# Point mutations in a nanobody designed against a PqqD family protein

The target is a PqqD family protein from an uncultured Sphingomonas species.

Target sequence: MRISEDTLFARATSLLEAEVDDELVALDVKLGKCFGFNPVATSTWKLLAQTRSFAELRRELMEEYEVNAERCTEELAALLHELVETGLAEQVEAAADAR

Starting nanobody, numbered sequentially along the chain: EVQLVESGGGLVQAGDSLRLSCTASGRISSSYSMAWFRQAPGKEREFVSVISLSGGGTDYADSVRGRFSISADSAKNTVYLQMNSLKPEDTAVYYCAVRQYSTGLLRRDADDYDHWGQGTQVTVSS

Modelled complex:
Amino acid sequence: MRISEDTLFARATSLLEAEVDDELVALDVKLGKCFGFNPVATSTWKLLAQTRSFAELRRELMEEYEVNAERCTEELAALLHELVETGLAEQVEAAADAR
Amino acid sequence: EVQLVESGGGLVQAGDSLRLSCTASGRISSSYSMAWFRQAPGKEREFVSVISLSGGGTDYADSVRGRFSISADSAKNTVYLQMNSLKPEDTAVYYCAVRQYSTGLLRRDADDYDHWGQGTQVTVSS
Repeated sequence: MRISEDTLFARATSLLEAEVDDELVALDVKLGKCFGFNPVATSTWKLLAQTRSFAELRRELMEEYEVNAERCTEELAALLHELVETGLAEQVEAAADAR
Repeated sequence: EVQLVESGGGLVQAGDSLRLSCTASGRISSSYSMAWFRQAPGKEREFVSVISLSGGGTDYADSVRGRFSISADSAKNTVYLQMNSLKPEDTAVYYCAVRQYSTGLLRRDADDYDHWGQGTQVTVSS
């Protein structure tokens, strides 16, 4: 999966989610798998209630958490890659269709 | 290859505390998570707790939340499970597991873990 500043992400549409005692848990009903979210992953998931670019996600997370851009970039990219691989999120094809 | 060594199991009475440790060695990525699972006789292995060594986040099964605490010494690739207010229902073999290349998405499914320890027995008598 290739991620650039303009790459767009959105939540997958086939999920159920719940909060239990202020903790976010996502359930993939097709696979029966349950996932936990740490605080940064929870914030990322909430931002993905709307389609967001990588740059938008990073900017919002850096405002919410006092983290430097280099660390945020690395950790956010890894998280988004995993969210897409697990089927919790989708990469929306942006300008990468040239060719 | 990653190798995991658990220790700290034993026989205790209900209400007692125990502290388990697990040390990982070998080729370990810079971003990994370590988890505890347990298996009682005749039952399936179940998730207990997980900690991310790259982000510090933790998660707990509902049955142990508030009683168990997971922590880590990332310089030593070691995690600890502090088990307080132990109940007979906590009796099980406790297994340490590692998931490499982990993120802030914390996994509760045993199939998502790459390497496993041999287990340490915890027995809680009533």

All structures and binding outcomes below are computational predictions, and none has been measured.

(1) Taken on its own, Y101R appears to favor binding in the predictions. Neither the tyrosine nor the arginine at this CDR3 position holds a stable contact with the target, so the contacts do not explain the gain. Added positive charge may suit the acidic surface around target E82, which the loop already engages. This candidate becomes the template, the design on which the next mutation is made.

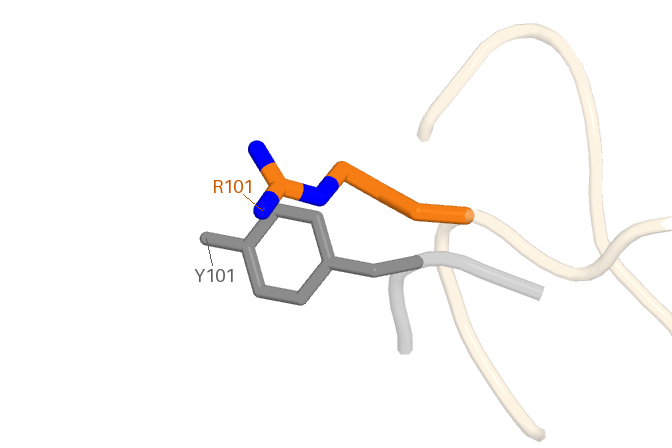
Y101R, with no target residue near enough to draw, in the close-up colors of gray for the old side chain, orange for the new one and blue for target residues. Dashes in these pictures mark polar contacts in a single prediction; the description keeps to bonds found in a majority of the models.

(2) When introduced into this binder, D109R is predicted to impair binding to the target. In the template, D109 of CDR3 forms a salt bridge with target K33. The arginine instead places a positive charge beside that lysine, and this exchange of attraction for repulsion probably accounts for the loss. The template keeps D109.

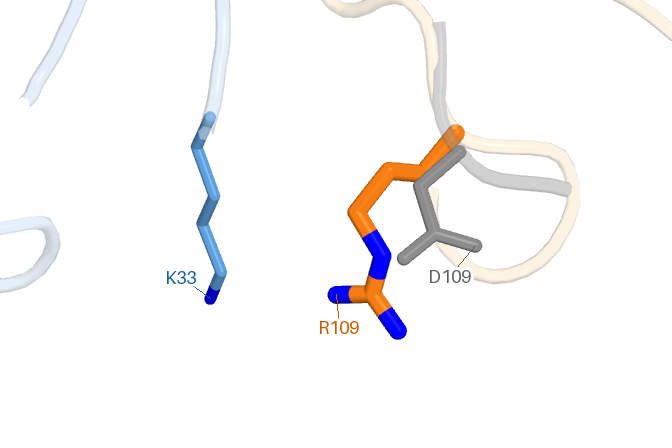
D109R beside target K33.

(3) The computed affinity of the G57R variant, set against the template, comes out far behind. G57 in CDR2 only grazes target N38 and P39, and with arginine there the complex cannot be placed reliably, so no new contacts can be described. A long side chain may not fit so close to the target, or the loop may need the backbone freedom of glycine. The mutation is dropped.

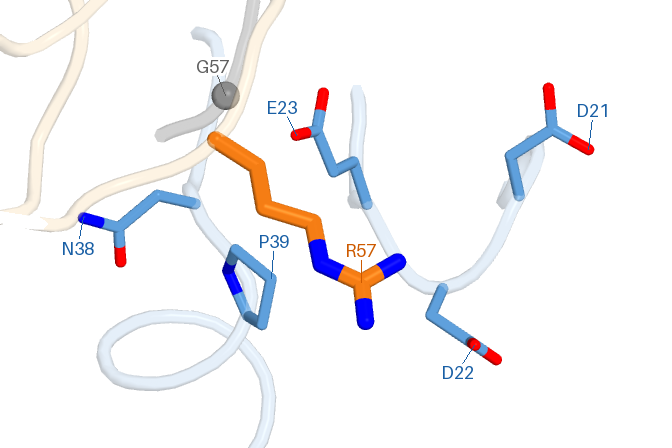
G57R with target D21, D22, E23, N38 and P39.

(4) With D59G, the binder is predicted to bind the target far more avidly. The CDR2 aspartate makes only marginal contact with target L24 and G36, and in the starting design it lies near the like-charged target E23. The glycine merely brushes E23, but other binder residues gain contacts: Y60 makes a backbone hydrogen bond to E23, R108 forms a salt bridge with it, and R65 packs against target V20. Removing the carboxylate plausibly lets this acidic stretch of the target settle against the binder. The candidate becomes the template.

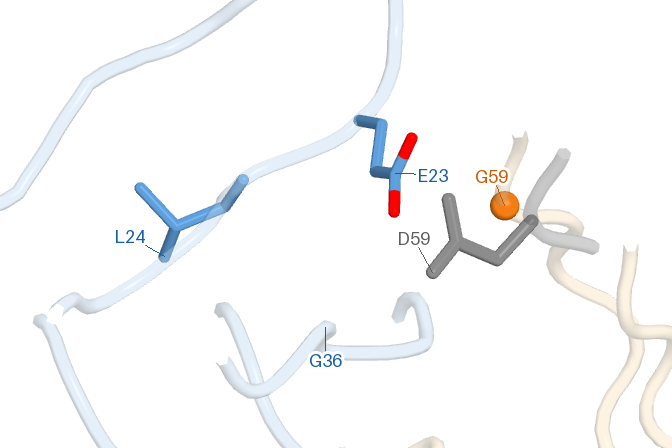
D59G with target E23, L24 and G36.

(5) Given G57S, the candidate is expected to fall short of the template in binding the target. Serine grazes target N38 and P39 just as glycine does, and the differences appear in CDR3. Binder L106 loses its packing against target F37, the salt bridge to target K33 passes from binder D109 to D112, and binder R107 comes close to that like-charged lysine. Since both a small and a large side chain fare worse here, the position probably depends on the compactness or flexibility of glycine. G57 stays.

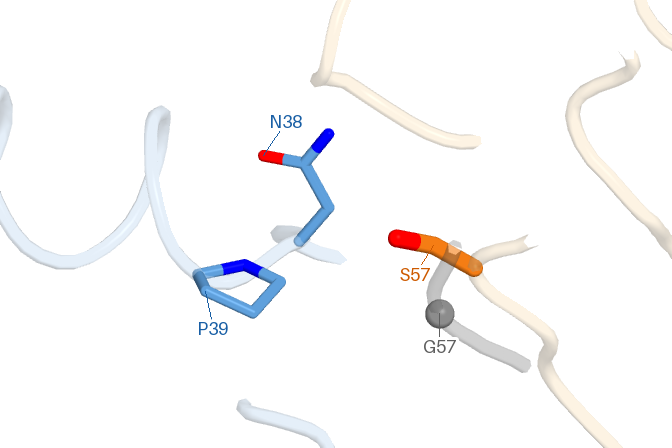
G57S with target N38 and P39.

(6) In isolation, L106A appears in the predictions to disfavor binding strongly. L106 in CDR3 forms a main-chain hydrogen bond with the backbone of target G36 and packs against G36 and F37, both in a strand. The alanine variant yields no dependable model of the complex. Alanine could in principle make the same backbone bond, which suggests that the leucine side chain is needed to hold this segment against the strand. The template is unchanged.

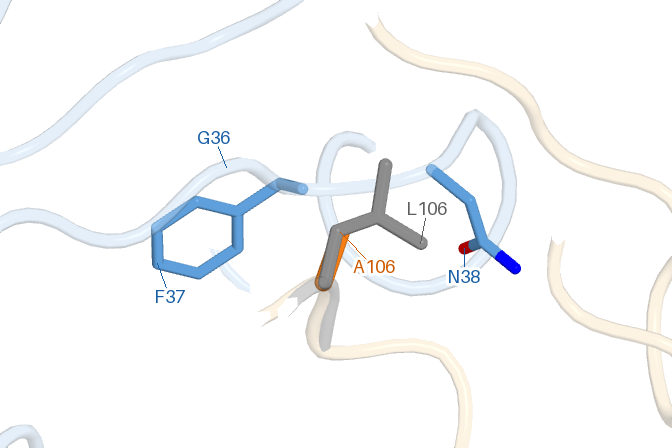
L106A with target G36, F37 and N38.

(7) Introduced into the template, T58K has essentially no predicted effect on binding to the target. Threonine and lysine at this CDR2 position both make only glancing contact with target E23. The lysine forms no salt bridge with it, so an opposite charge in the neighborhood is evidently not enough to help. T58 is retained.

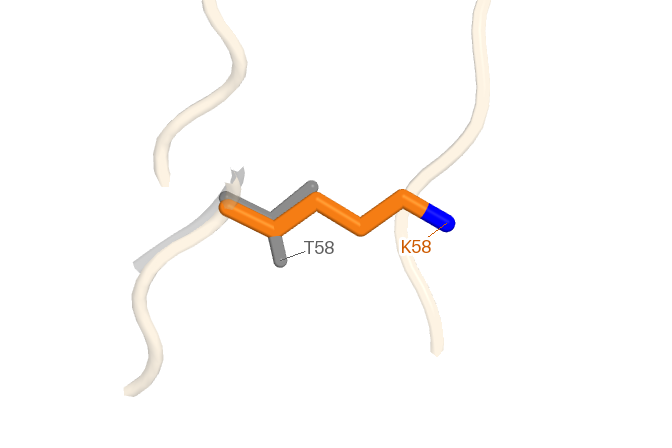
T58K, with no target residue near enough to draw.

(8) The modelled affinity of the L105F variant falls well below that of the template. L105 in CDR3 sits in a largely hydrophobic pocket between a target strand (F35, F37) and a helix (E82, L83), with target L88 alongside. Phenylalanine keeps most of these neighbors but exchanges L83 for T86. Binder R107 stops packing against target F35 and E82, while binder L106 gains packing against target N38 and binder R108 against F35. The rigid ring probably fits the pocket less well than a branched aliphatic side chain and shifts the loop. L105 stays.

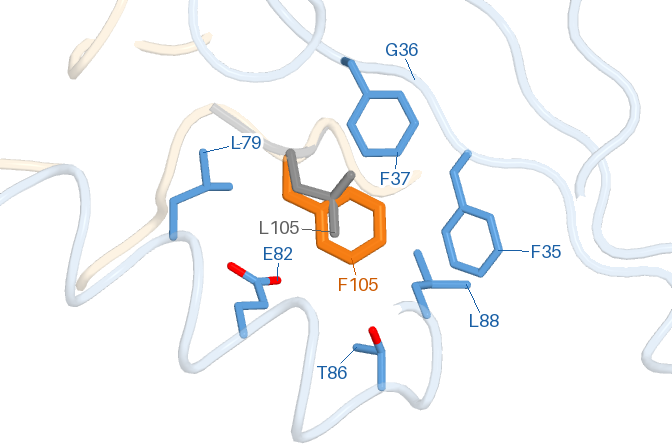
L105F with target F35, G36, F37, L79, E82, T86 and L88.

(9) With S102D, the binder may well bind the target more avidly, according to the predictions. Neither serine nor aspartate at this CDR3 position has a lasting contact with the target. The adjacent binder R101, however, now engages the target helix, hydrogen-bonding to H81, packing against E82 and forming a salt bridge with E85, although binder R107 loses its packing against E82. The aspartate may act indirectly, by favoring a loop shape that presents R101 to the helix. This candidate becomes the template.

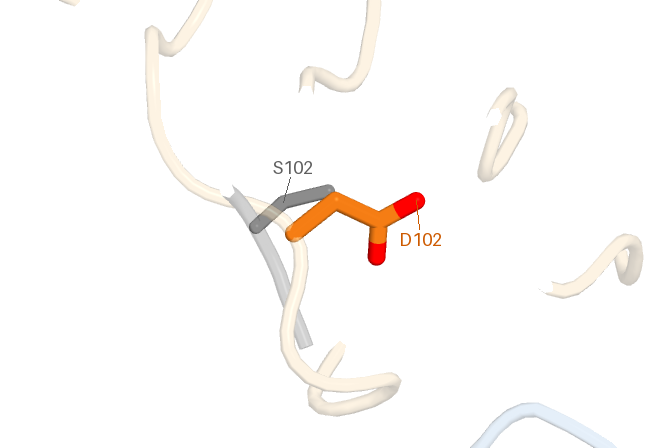
S102D, with no target residue near enough to draw.

(10) Given L105P, the candidate is expected to fall far short of the template in binding. The leucine fills the pocket lined by target F35, F37, E82, L83 and L88, and with proline no bound arrangement is predicted with confidence. Proline has a shorter reach and constrains the main chain between binder G104 and L106, both of which hydrogen-bond to the target backbone. Together with L105F, this suggests a site that demands the shape of leucine as well as a nonpolar side chain. The mutation is discarded.

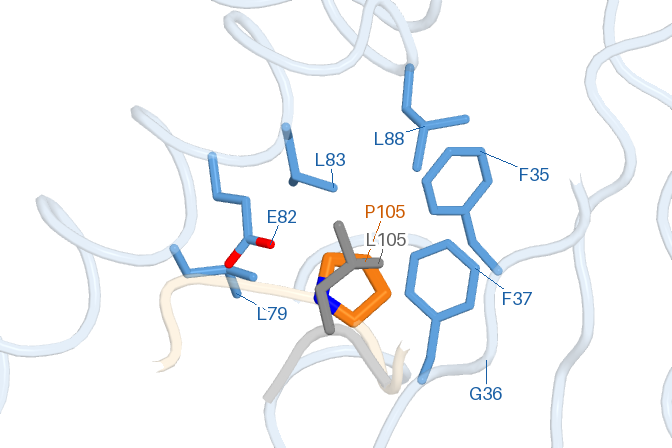
L105P, laid onto the template's pose, with target F35, G36, F37, L79, E82, L83 and L88.

(11) Taken alone, T103F appears to weaken predicted binding considerably. T103 in CDR3 lies against A78, L79 and E82 of the target helix and hydrogen-bonds to E82. Phenylalanine still touches A78 and E82 but gives up both L79 and the hydrogen bond, and binder R101 loses its contacts with target H81, E82 and E85. New contacts from binder L105 to target T86 and from binder D112 to target K33 do not compensate. The ring lacks a hydroxyl and is probably too large to sit closely on the helix. T103 is kept.

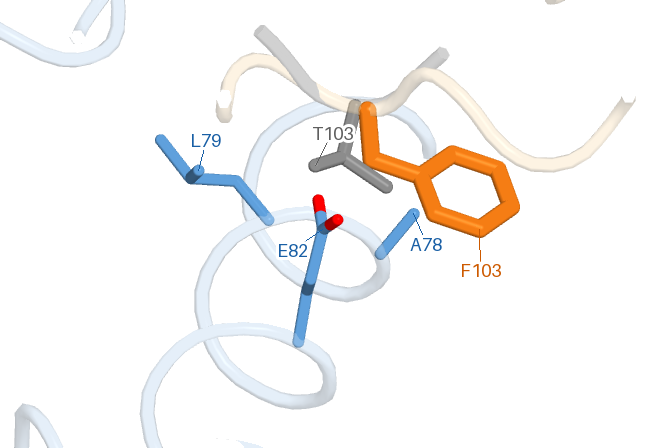
T103F with target A78, L79 and E82.

(12) When placed in the template, G104K impairs predicted binding to the target. The CDR3 glycine makes a backbone-to-backbone hydrogen bond with target N38. Lysine loses this bond and engages the target helix, forming a salt bridge with E75, packing against A78 and L79, and making a backbone hydrogen bond to E82. Other contacts rearrange: binder G55 gains a backbone hydrogen bond to N38 and binder D102 and T103 make new contacts with E82, but binder R99 loses its salt bridge with E82 and R101 its hydrogen bond to target H81. The new contacts seem to be worth less than those they displace. G104 stays.

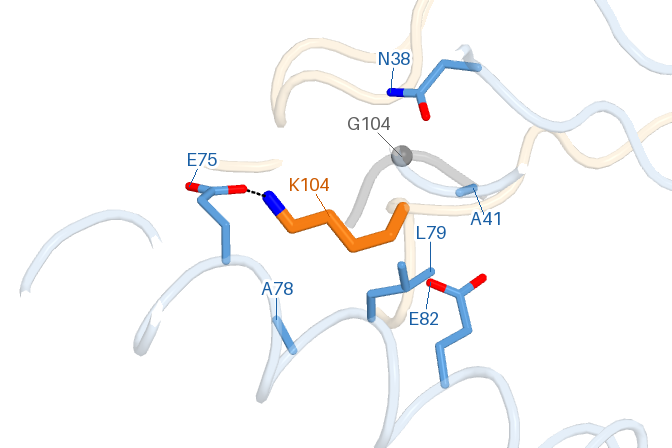
G104K with target N38, A41, E75, A78, L79 and E82.

(13) Set against the template, the G59D variant comes out far behind in computed affinity. This mutation restores the original CDR2 aspartate, which grazes target G36 where the glycine grazes E23. The backbone hydrogen bond from binder Y60 and the salt bridge from binder R108, both to target E23, disappear. The reversal mirrors candidate 4 and supports the inference that an aspartate here keeps E23 from its partners, through charge, bulk or both. The template retains G59.

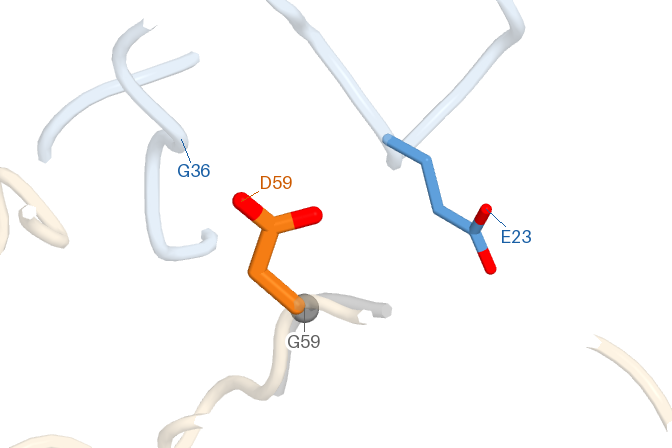
G59D with target E23 and G36.

(14) With S52K, the binder is expected to bind the target much less avidly. Serine and lysine at this CDR2 position each make only slight contact with target N38. Farther away, binder R101 loses its hydrogen bond to target H81 and its packing against E82, while binder D112 gains a salt bridge with target K33. The local contacts do not explain so large a loss, though the longer, charged side chain may disturb the way CDR2 and CDR3 sit together. The mutation is not carried forward.

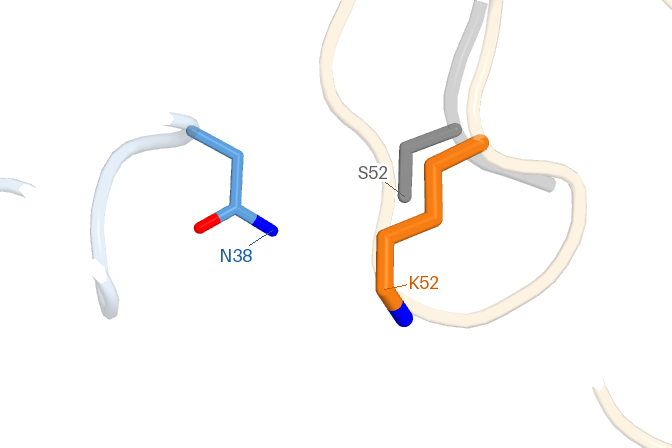
S52K beside target N38.

(15) Given T103D, the candidate is predicted to trail the template by a wide margin in binding. Aspartate still lies against target E82, but a like charge replaces the threonine's hydrogen bond, and the packing against target A78 and L79 is gone. Binder R99 loses its salt bridge with E82, and binder R101 its hydrogen bond to target H81 and its packing against E82. Both replacements at position 103 give up L79 and the hydrogen bond, which suggests that this spot suits threonine's combination of a small nonpolar surface and a hydroxyl. The template is unchanged.

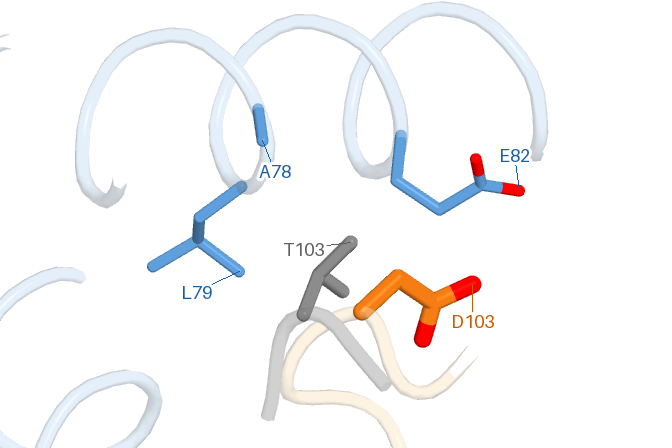
T103D with target A78, L79 and E82.

(16) On its own, R107Y appears to disfavor binding in the predictions. R107 in CDR3 packs against target F35 and forms a salt bridge with E82, although it also lies near the like-charged target K33. Tyrosine avoids that repulsion, packs against target F35, E82 and T86, and hydrogen-bonds to E82. The salt bridge is lost, however, as are the contacts of binder R101 with target H81, E82 and E85. A positive charge thus seems to serve better here than broader aromatic packing. R107 stays.

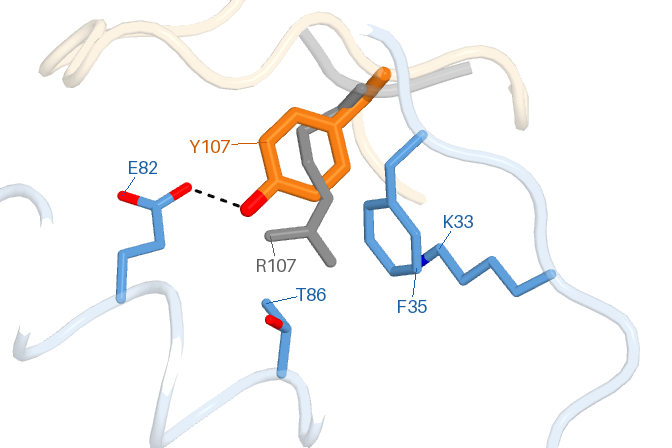
R107Y with target K33, F35, E82 and T86.

(17) When introduced into this binder, R99T is predicted to impair binding severely. R99 in CDR3 forms a salt bridge with target E82, whereas the short, neutral threonine makes no persistent contact with the target. Binder T103 also loses its packing against target L79, and binder R101 its hydrogen bond to target H81 and its packing against E82. The salt bridge therefore probably helps hold the surrounding loop on the helix. The mutation is dropped.

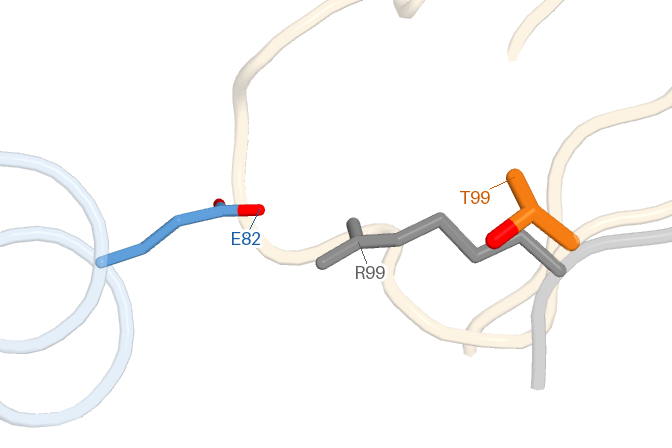
R99T with target E82.

(18) The predicted affinity of the R108I variant comes out well behind that of the template. R108 in CDR3 forms a salt bridge with target E23 and packs against the strand residues V25 and C34. Isoleucine keeps only the contact with C34. Binder Y60 also loses its backbone hydrogen bond to E23, and binder R101 its hydrogen bond to target H81 and its packing against E82. Arginine likely suits this site because its long stem covers a nonpolar patch while its tip reaches the carboxylate. R108 is retained.

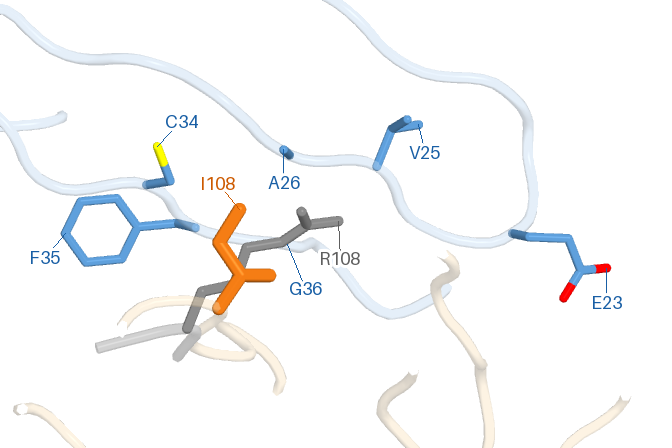
R108I with target E23, V25, A26, C34, F35 and G36.

The best design overall is candidate 9, which carries Y101R, D59G and S102D. It is predicted to bind far better than the starting nanobody, and its interface is modelled with confidence.

Final sequence: EVQLVESGGGLVQAGDSLRLSCTASGRISSSYSMAWFRQAPGKEREFVSVISLSGGGTGYADSVRGRFSISADSAKNTVYLQMNSLKPEDTAVYYCAVRQRDTGLLRRDADDYDHWGQGTQVTVSS

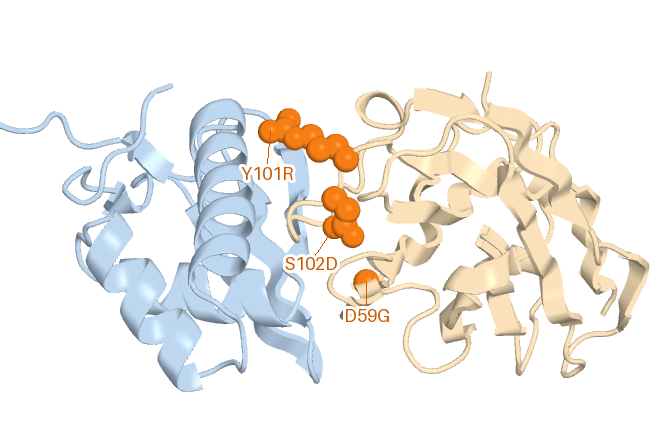
The whole final complex, with the target in pale blue, the binder in pale orange and the side chains that differ from the start as orange spheres.

The predictions favor a binder whose CDR3 spans the target's strands and the adjacent helix. At the center, they favor leucine at binder position 105, in the pocket formed by target F35, F37, E82, L83 and L88, and leucine at 106, against target G36 and F37. Glycine at 104 and the backbone of 106 supply main-chain hydrogen bonds to target N38 and G36.

Around this core, the predictions favor complementary charges. On the helix, binder arginines at 99, 101 and 107 pair with target E82, and R101 also reaches H81 and E85 once aspartate occupies binder position 102. A small hydroxyl-bearing threonine at 103 fits against target A78, L79 and E82. On the strands, target K33 is best met by the aspartate at binder position 109. Target E23 is met by binder R65, R108 and the backbone of Y60, the last two engaging when position 59 is glycine.

The predictions disfavor an acidic side chain at binder position 59 or 103, a basic one at 109, and the replacement of the arginines at 99, 107 or 108 with the neutral residues tried. They also disfavor a ring at 103 or 105, a shortened side chain at 106, and added bulk at 52, 57 or 104, even where the larger residue makes new contacts of its own.